Biochemist: How does a binder cover exposed phenylalanine and methionine side chains while accommodating the acidic groups around them? That is the problem on this AbrB/MazE/SpoVT family DNA-binding domain-containing protein.

The target is: MIGPIGITLRQAEDHFDFIMDLTESQHVCWKIVRPDGKSAMMVPVNEIPPVADEIQQQAEEFRKKFLEENAT

The starting 82-residue minibinder is: SMRAVDDELLSLASKLGFVSEFRFEPANPSGSILRGSLDIARRDSKGRFYSARFVFEGKSEAEVTDLLELFVSILRKFVARQ

The predicted pose of the binder on its target:
């Protein structure tokens, strides 16, 4: 399990499909922070549905790019 | 209110093809901290299955409901982009 990765509410709003994809495919855990400092966690489900190898590879590439672009 | 948030979640989930389930439980034995949990799942147009769990903790139902609004805001924006 990777994370938690801190992101703003705006980032979660703007990139939700990408964030959902990484949560599911790469077991990324997110901490979504609102401007007032309150936060919620977004975590992978314990049971992971089967993923074809090529889809997993694409998801790993997306994860890498997103982490590089949003590194703090 | 919890009912208003739940109604909006149901509406947004329907538009996105999500299946959602909200649960509410004590986070510690004394019940001084409450945990809200929302599971979401959907299948995209390529047949890919997505699932995730949002977790919020607070000292009251009102506080947990307010944190649930954070997720509603995300879904609202996501629907607008579809």
């Amino acid at each position: 399990m990777i994370g938690p990765i801190g992101i703003t509410l705006r980032q979660a709003e703007d990139h939700f499909d990408f964030i959902m994809d990484l949560t599911e495919s790469q077991h990324v855990c997110w901490k979504i922070v609102r401007p007032d400092g309150k936060s919620a966690m977004m975590v992978p489900v314990n049971e992971i549905p089967p993923v074809a190898d090529e889809i997993q590879q694409q998801a790993e590439e997306f994860r890498k790019k997103f982490l590089e672009e949003n590194a703090t | 209110s919890m009912r208003a948030v739940d109604d909006e979640l149901l509406s947004l989930a329907s538009k996105l093809g999500f299946v959602s389930e909200f649960r509410f439980e004590p986070a510690n034995p004394s019940g001084s901290i409450l945990r809200g949990s929302l599971d979401i799942a959907r299948r995209d147009s390529k047949g890919r299955f997505y699932s995730a769990r949002f977790v919020f903790e607070g000292k009251s139902e009102a506080e947990v409901t307010d944190l649930l609004e954070l997720f509603v805001s995300i879904l609202r924006k996501f629907v607008a982009r579809q």

Structural biologist: Every structure and binding outcome here comes from computation rather than experiment. The binder's third strand pairs with target Met41 and Val43, while its second helix meets the target helix carrying Glu13 and Phe16. Each design is made from, and compared with, the best so far, called the reference.

Biochemist: What do the replacements S51A and R53K do to affinity?

Structural biologist: Predicted affinity decreases. Binder Ser51 hydrogen-bonds to target Glu24, and binder Arg53 pairs backbones with target Val43. The variant has no reliable pose to show which replacement matters.

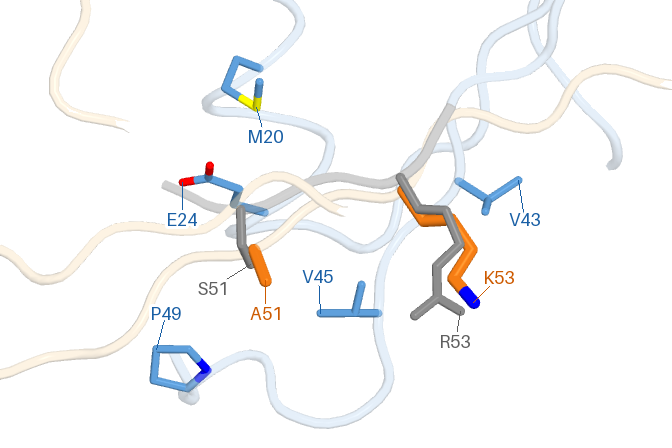
S51A and R53K near target Glu24 and Val43, with old side chains gray, new ones orange and target residues blue. These views use one predicted model apiece and draw its polar contacts as dashes; the text counts only contacts that most of the models share.

Biochemist: Does R53K alone make a better binder?

Structural biologist: No, a worse one is predicted. Lysine keeps the charge and could keep the backbone bond to target Val43, but without a dependable pose the loss goes unexplained.

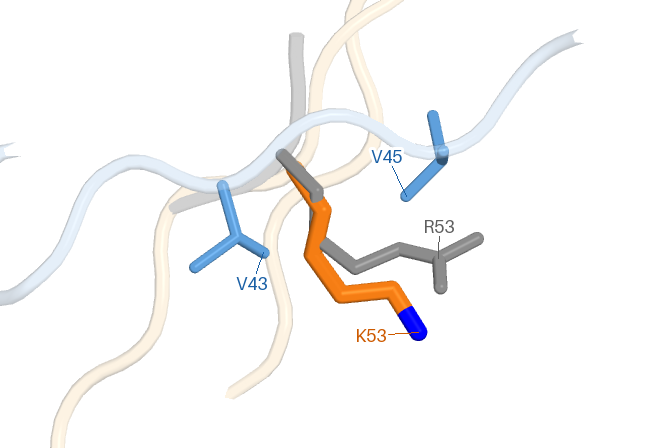
R53K beside target Val43 and Val45.

Biochemist: In what direction, if any, does F54I move binding?

Structural biologist: Downward, as modelled. Binder Phe54, on the third strand, rests against target Phe16 and Met42. Smaller isoleucine may fail to span them, though its placement is uncertain.

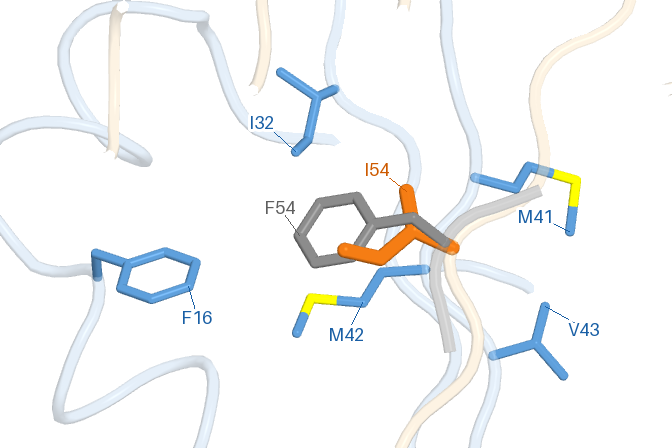
F54I near target Phe16 and Met42.

Biochemist: How does R53T with S73H compare with the reference?

Structural biologist: It is predicted to fall short. Arginine's packing against target Val43 and the helix serine's hydrogen bond to target Glu13 are both at stake, but no trustworthy pose emerges to separate them.

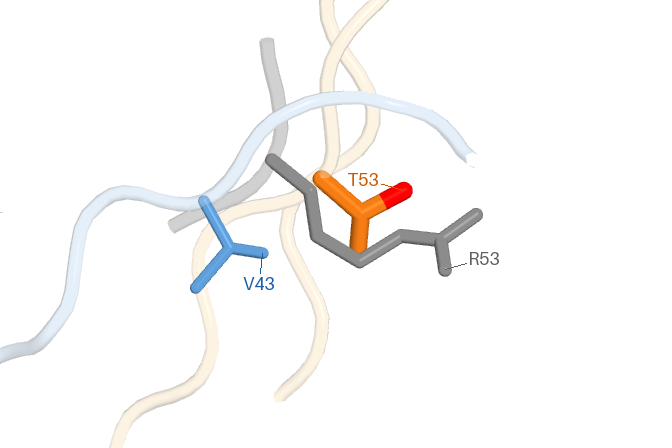
R53T beside target Val43, laid onto the earlier pose.

Biochemist: True or false: R53Y outperforms the reference.

Structural biologist: False, it is expected to underperform, again with no settled pose. A rigid ring may substitute poorly for arginine's flexible chain against target Val43, although flexible lysine also loses.

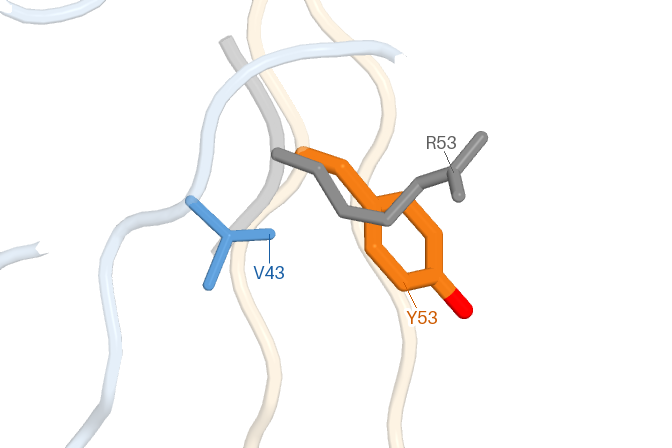
R53Y beside target Val43, laid onto the earlier pose.

Biochemist: Does Y50L give a better or a worse binder?

Structural biologist: A far better one by prediction, and it becomes the reference. On the third strand, tyrosine touches target Met20 and Asp21; leucine touches both and Glu24 too. A nonaromatic chain may fit more easily against this helix. Elsewhere, binder Lys77 no longer sits near the like-charged target Arg10, which may help, though binder Phe18 and Phe71 lose contact with target Phe16.

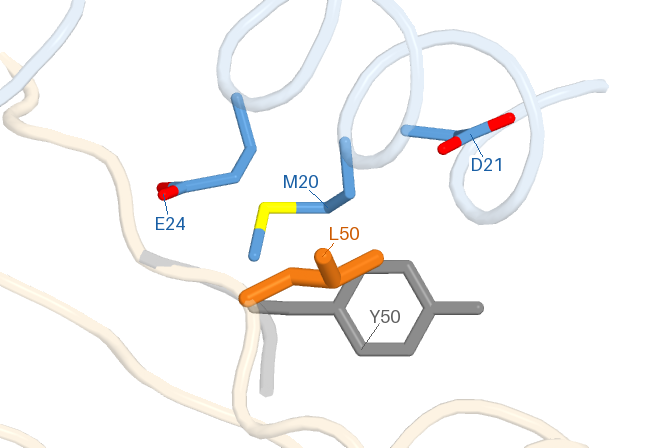
Y50L near target Met20, Asp21 and Glu24, with the old binder laid onto the new pose.

Biochemist: What is the effect of V55A with I74E?

Structural biologist: Computed affinity drops sharply, leaving no credible pose. Binder Val55 pairs backbones with target Met41, while Ile74 on the binder helix nestles among target Leu9, Ala12, Glu13, Phe16 and Ile32. Burying a carboxylate there is probably costly, but alanine could also weaken the strand.

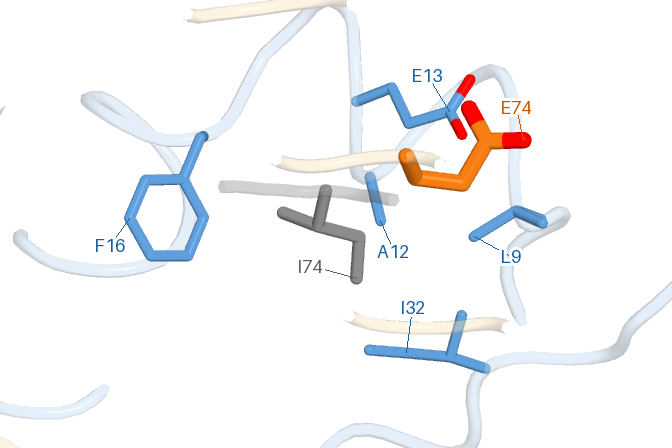
I74E among target Leu9, Glu13, Phe16 and Ile32, laid onto the earlier pose.

Biochemist: Do S51A and A52V improve the binder?

Structural biologist: No, they are predicted to worsen it. Binder position 51 gives up its hydrogen bonds to target Glu24 and touches target Val45. Valine keeps alanine's contacts with target Met20 and Met42 and adds Thr23, while the pose shifts. Either lost bonding or added bulk could be responsible.

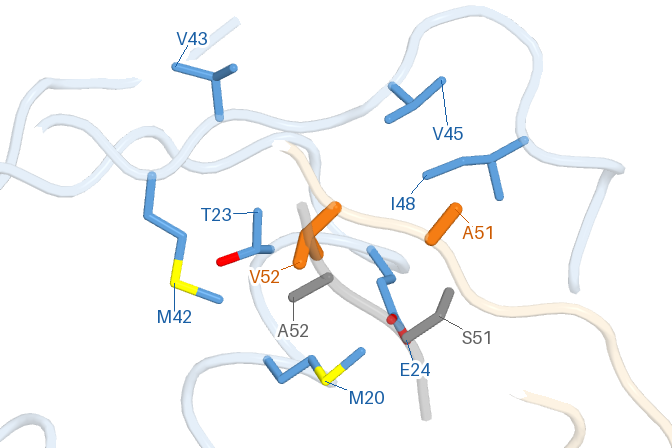
S51A and A52V near target Met20, Thr23, Glu24 and Val45.

Biochemist: Which way does L67V move binding?

Structural biologist: Downward, in the prediction. This helix leucine only grazes target Arg34, Lys38 and Ser39, and valine just brushes target Ala40. Those contacts explain little; valine's lower helix propensity may contribute.

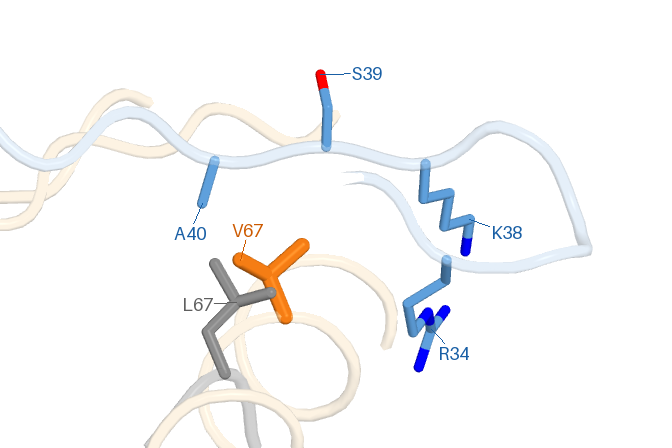
L67V near target Arg34, Lys38, Ser39 and Ala40.

Biochemist: How does F78Q compare in affinity?

Structural biologist: It is predicted to outperform the reference and is carried forward. On the binder helix, phenylalanine lies against target Phe16 and Asp17. Glutamine still touches Phe16 and adds a hydrogen bond to the backbone of target Glu13, which plausibly suits this partly polar edge. Binder Phe18 also gains contact with target Phe16 and Met20, and binder Arg81 forms a salt bridge with target Asp14.

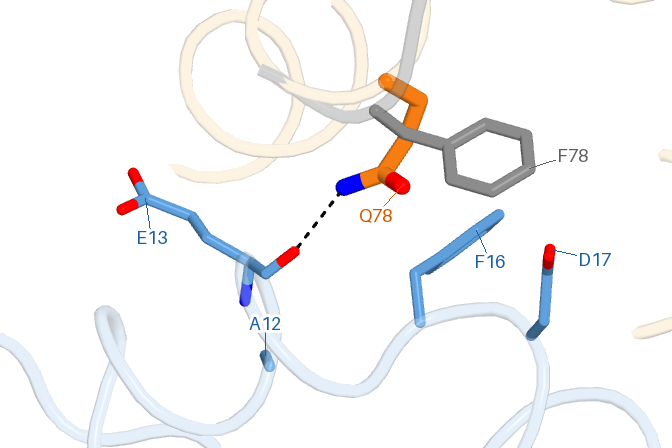
F78Q near target Glu13, Phe16 and Asp17.

Biochemist: True or false: L50R beats this reference.

Structural biologist: False, the predictions roughly tie, so leucine stays. Leucine now contacts only target Glu24; arginine adds target Met20 and a salt bridge to target Asp21. Binder Arg81 loses its bridge, however, and binder Ser51 leaves target Val45, perhaps cancelling the gain.

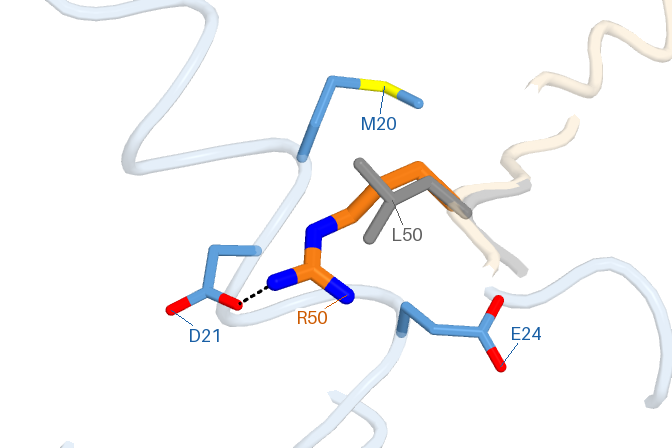
L50R near target Met20, Asp21 and Glu24.

Biochemist: Is the Q78I design better or worse?

Structural biologist: Far worse, as computed. Isoleucine touches target Phe16, but its side chain cannot bond to the target's Glu13 backbone, and binder Leu75 loses Phe16. A new salt bridge from binder Lys77 to Glu13 apparently cannot compensate.

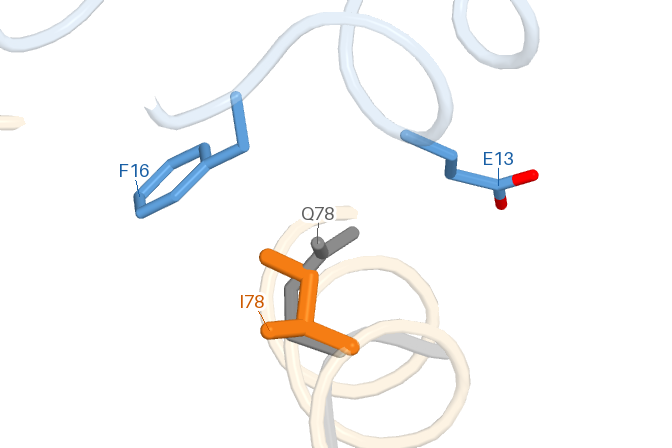
Q78I near target Glu13 and Phe16, with the old binder laid onto the new pose.

Biochemist: What does Q78G do to affinity?

Structural biologist: Predicted affinity falls steeply. Glycine loses the hydrogen bond and scarcely reaches target Phe16, while binder Phe18 leaves target Phe16 and Met20. Glutamine's advantage over all three alternatives seems to lie in combining packing with a polar tip.

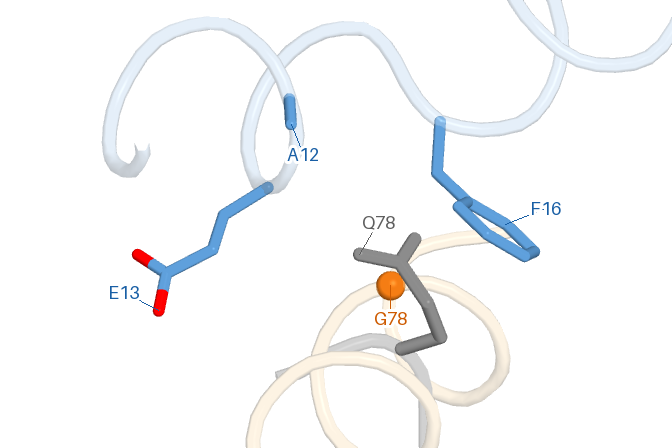
Q78G near target Ala12, Glu13 and Phe16.

Biochemist: Do R42V and L75R make a better binder?

Structural biologist: No, a much worse one is predicted. Position 42, on the binder's second strand, goes from skimming target Asp17 to skimming Met20. Binder Arg75 meets target Phe16 as leucine does, but brings charge to a nonpolar patch, a possible penalty. The pose shifts and binder Ser51 loses a bond to target Glu24; neither replacement can be singled out.

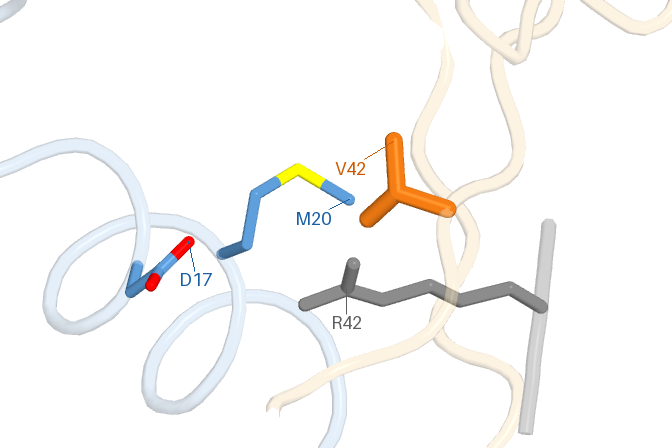
R42V near target Asp17 and Met20.

Biochemist: In what direction do S51W and L70Y move binding?

Structural biologist: Far downward by prediction, with no reliable placement. Tryptophan removes the hydroxyl that bonds to target Glu24, and tyrosine must fit where leucine meets target Leu9, Ile32 and Arg34. Either ring might crowd the interface.

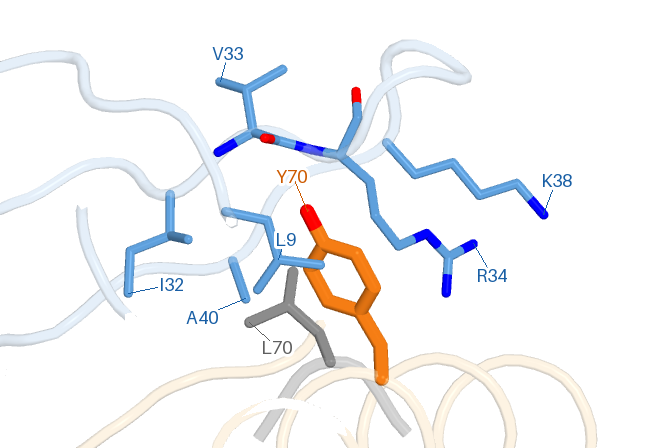
L70Y near target Leu9, Ile32 and Arg34, laid onto the earlier pose.

Biochemist: How does R53K compare with the current reference?

Structural biologist: It matches closely in predicted affinity, and arginine stays. The pose shifts, yet lysine keeps the backbone bond to target Val43 and the packing against Val43 and Val45. Its earlier penalty apparently depends on the surrounding sequence.

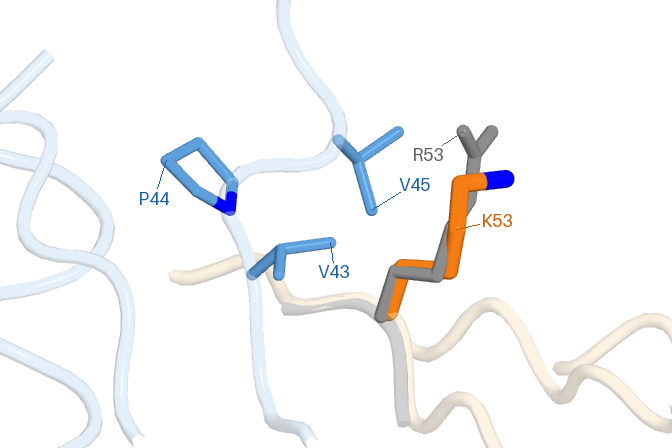
R53K near target Val43 and Val45, with the old binder laid onto the new pose.

Biochemist: True or false: F56A with L70I outperforms the reference.

Structural biologist: True, by a large predicted margin, and both are kept. Binder position 56 hardly touches target Ala40 before or after. Binder Ile70 retains target Ile32 and Arg34 and exchanges Leu9 for Ser39. Binder Leu67, Phe71 and Ser73 gain contacts with target Lys38, Met41 and Leu9, respectively. The helix may settle more snugly, but the credit belongs to the pair.

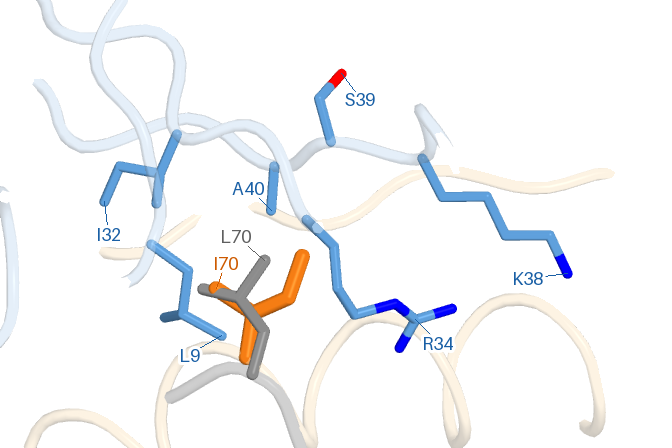
L70I near target Leu9, Ile32, Arg34 and Ser39.

Biochemist: Which design is best overall?

Structural biologist: The one carrying Y50L, F56A, L70I and F78Q, predicted to bind far better than the start, with a confidently modelled interface.

Its sequence is: SMRAVDDELLSLASKLGFVSEFRFEPANPSGSILRGSLDIARRDSKGRFLSARFVAEGKSEAEVTDLLEIFVSILRKQVARQ

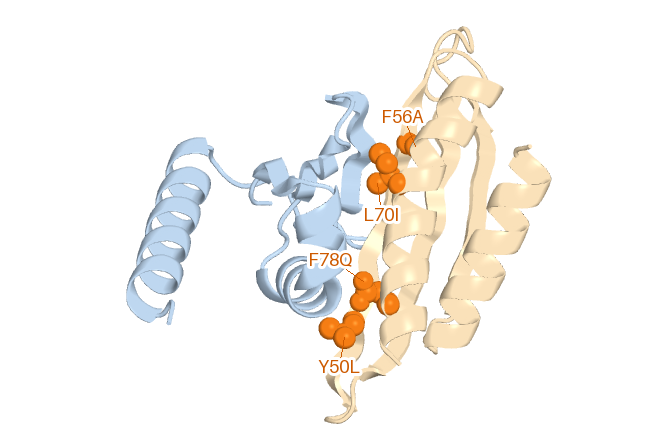
The final complex, with the target pale blue, the binder pale orange and side chains changed from the start as orange spheres.

Biochemist: What does this target want from a binder?

Structural biologist: The predictions favor a strand whose positions 53 and 55 pair with target Val43 and Met41, alongside hydrophobic binder Phe54, Ile74 and Leu75 covering target Phe16. At the polar edges, they favor binder Ser51 bonding to target Glu24 and binder Gln78 bonding to the target's Glu13 backbone. The binder does best with leucine or arginine at 50, small Ala52, Leu67, and Ala56 together with Ile70.

They disfavor tyrosine at 50 or 53, isoleucine at 54, valine at 67 and losing the amide at 78. Charge at 74 or 75 and large rings at 51 or 70 also look worth avoiding, though that evidence comes only from paired replacements.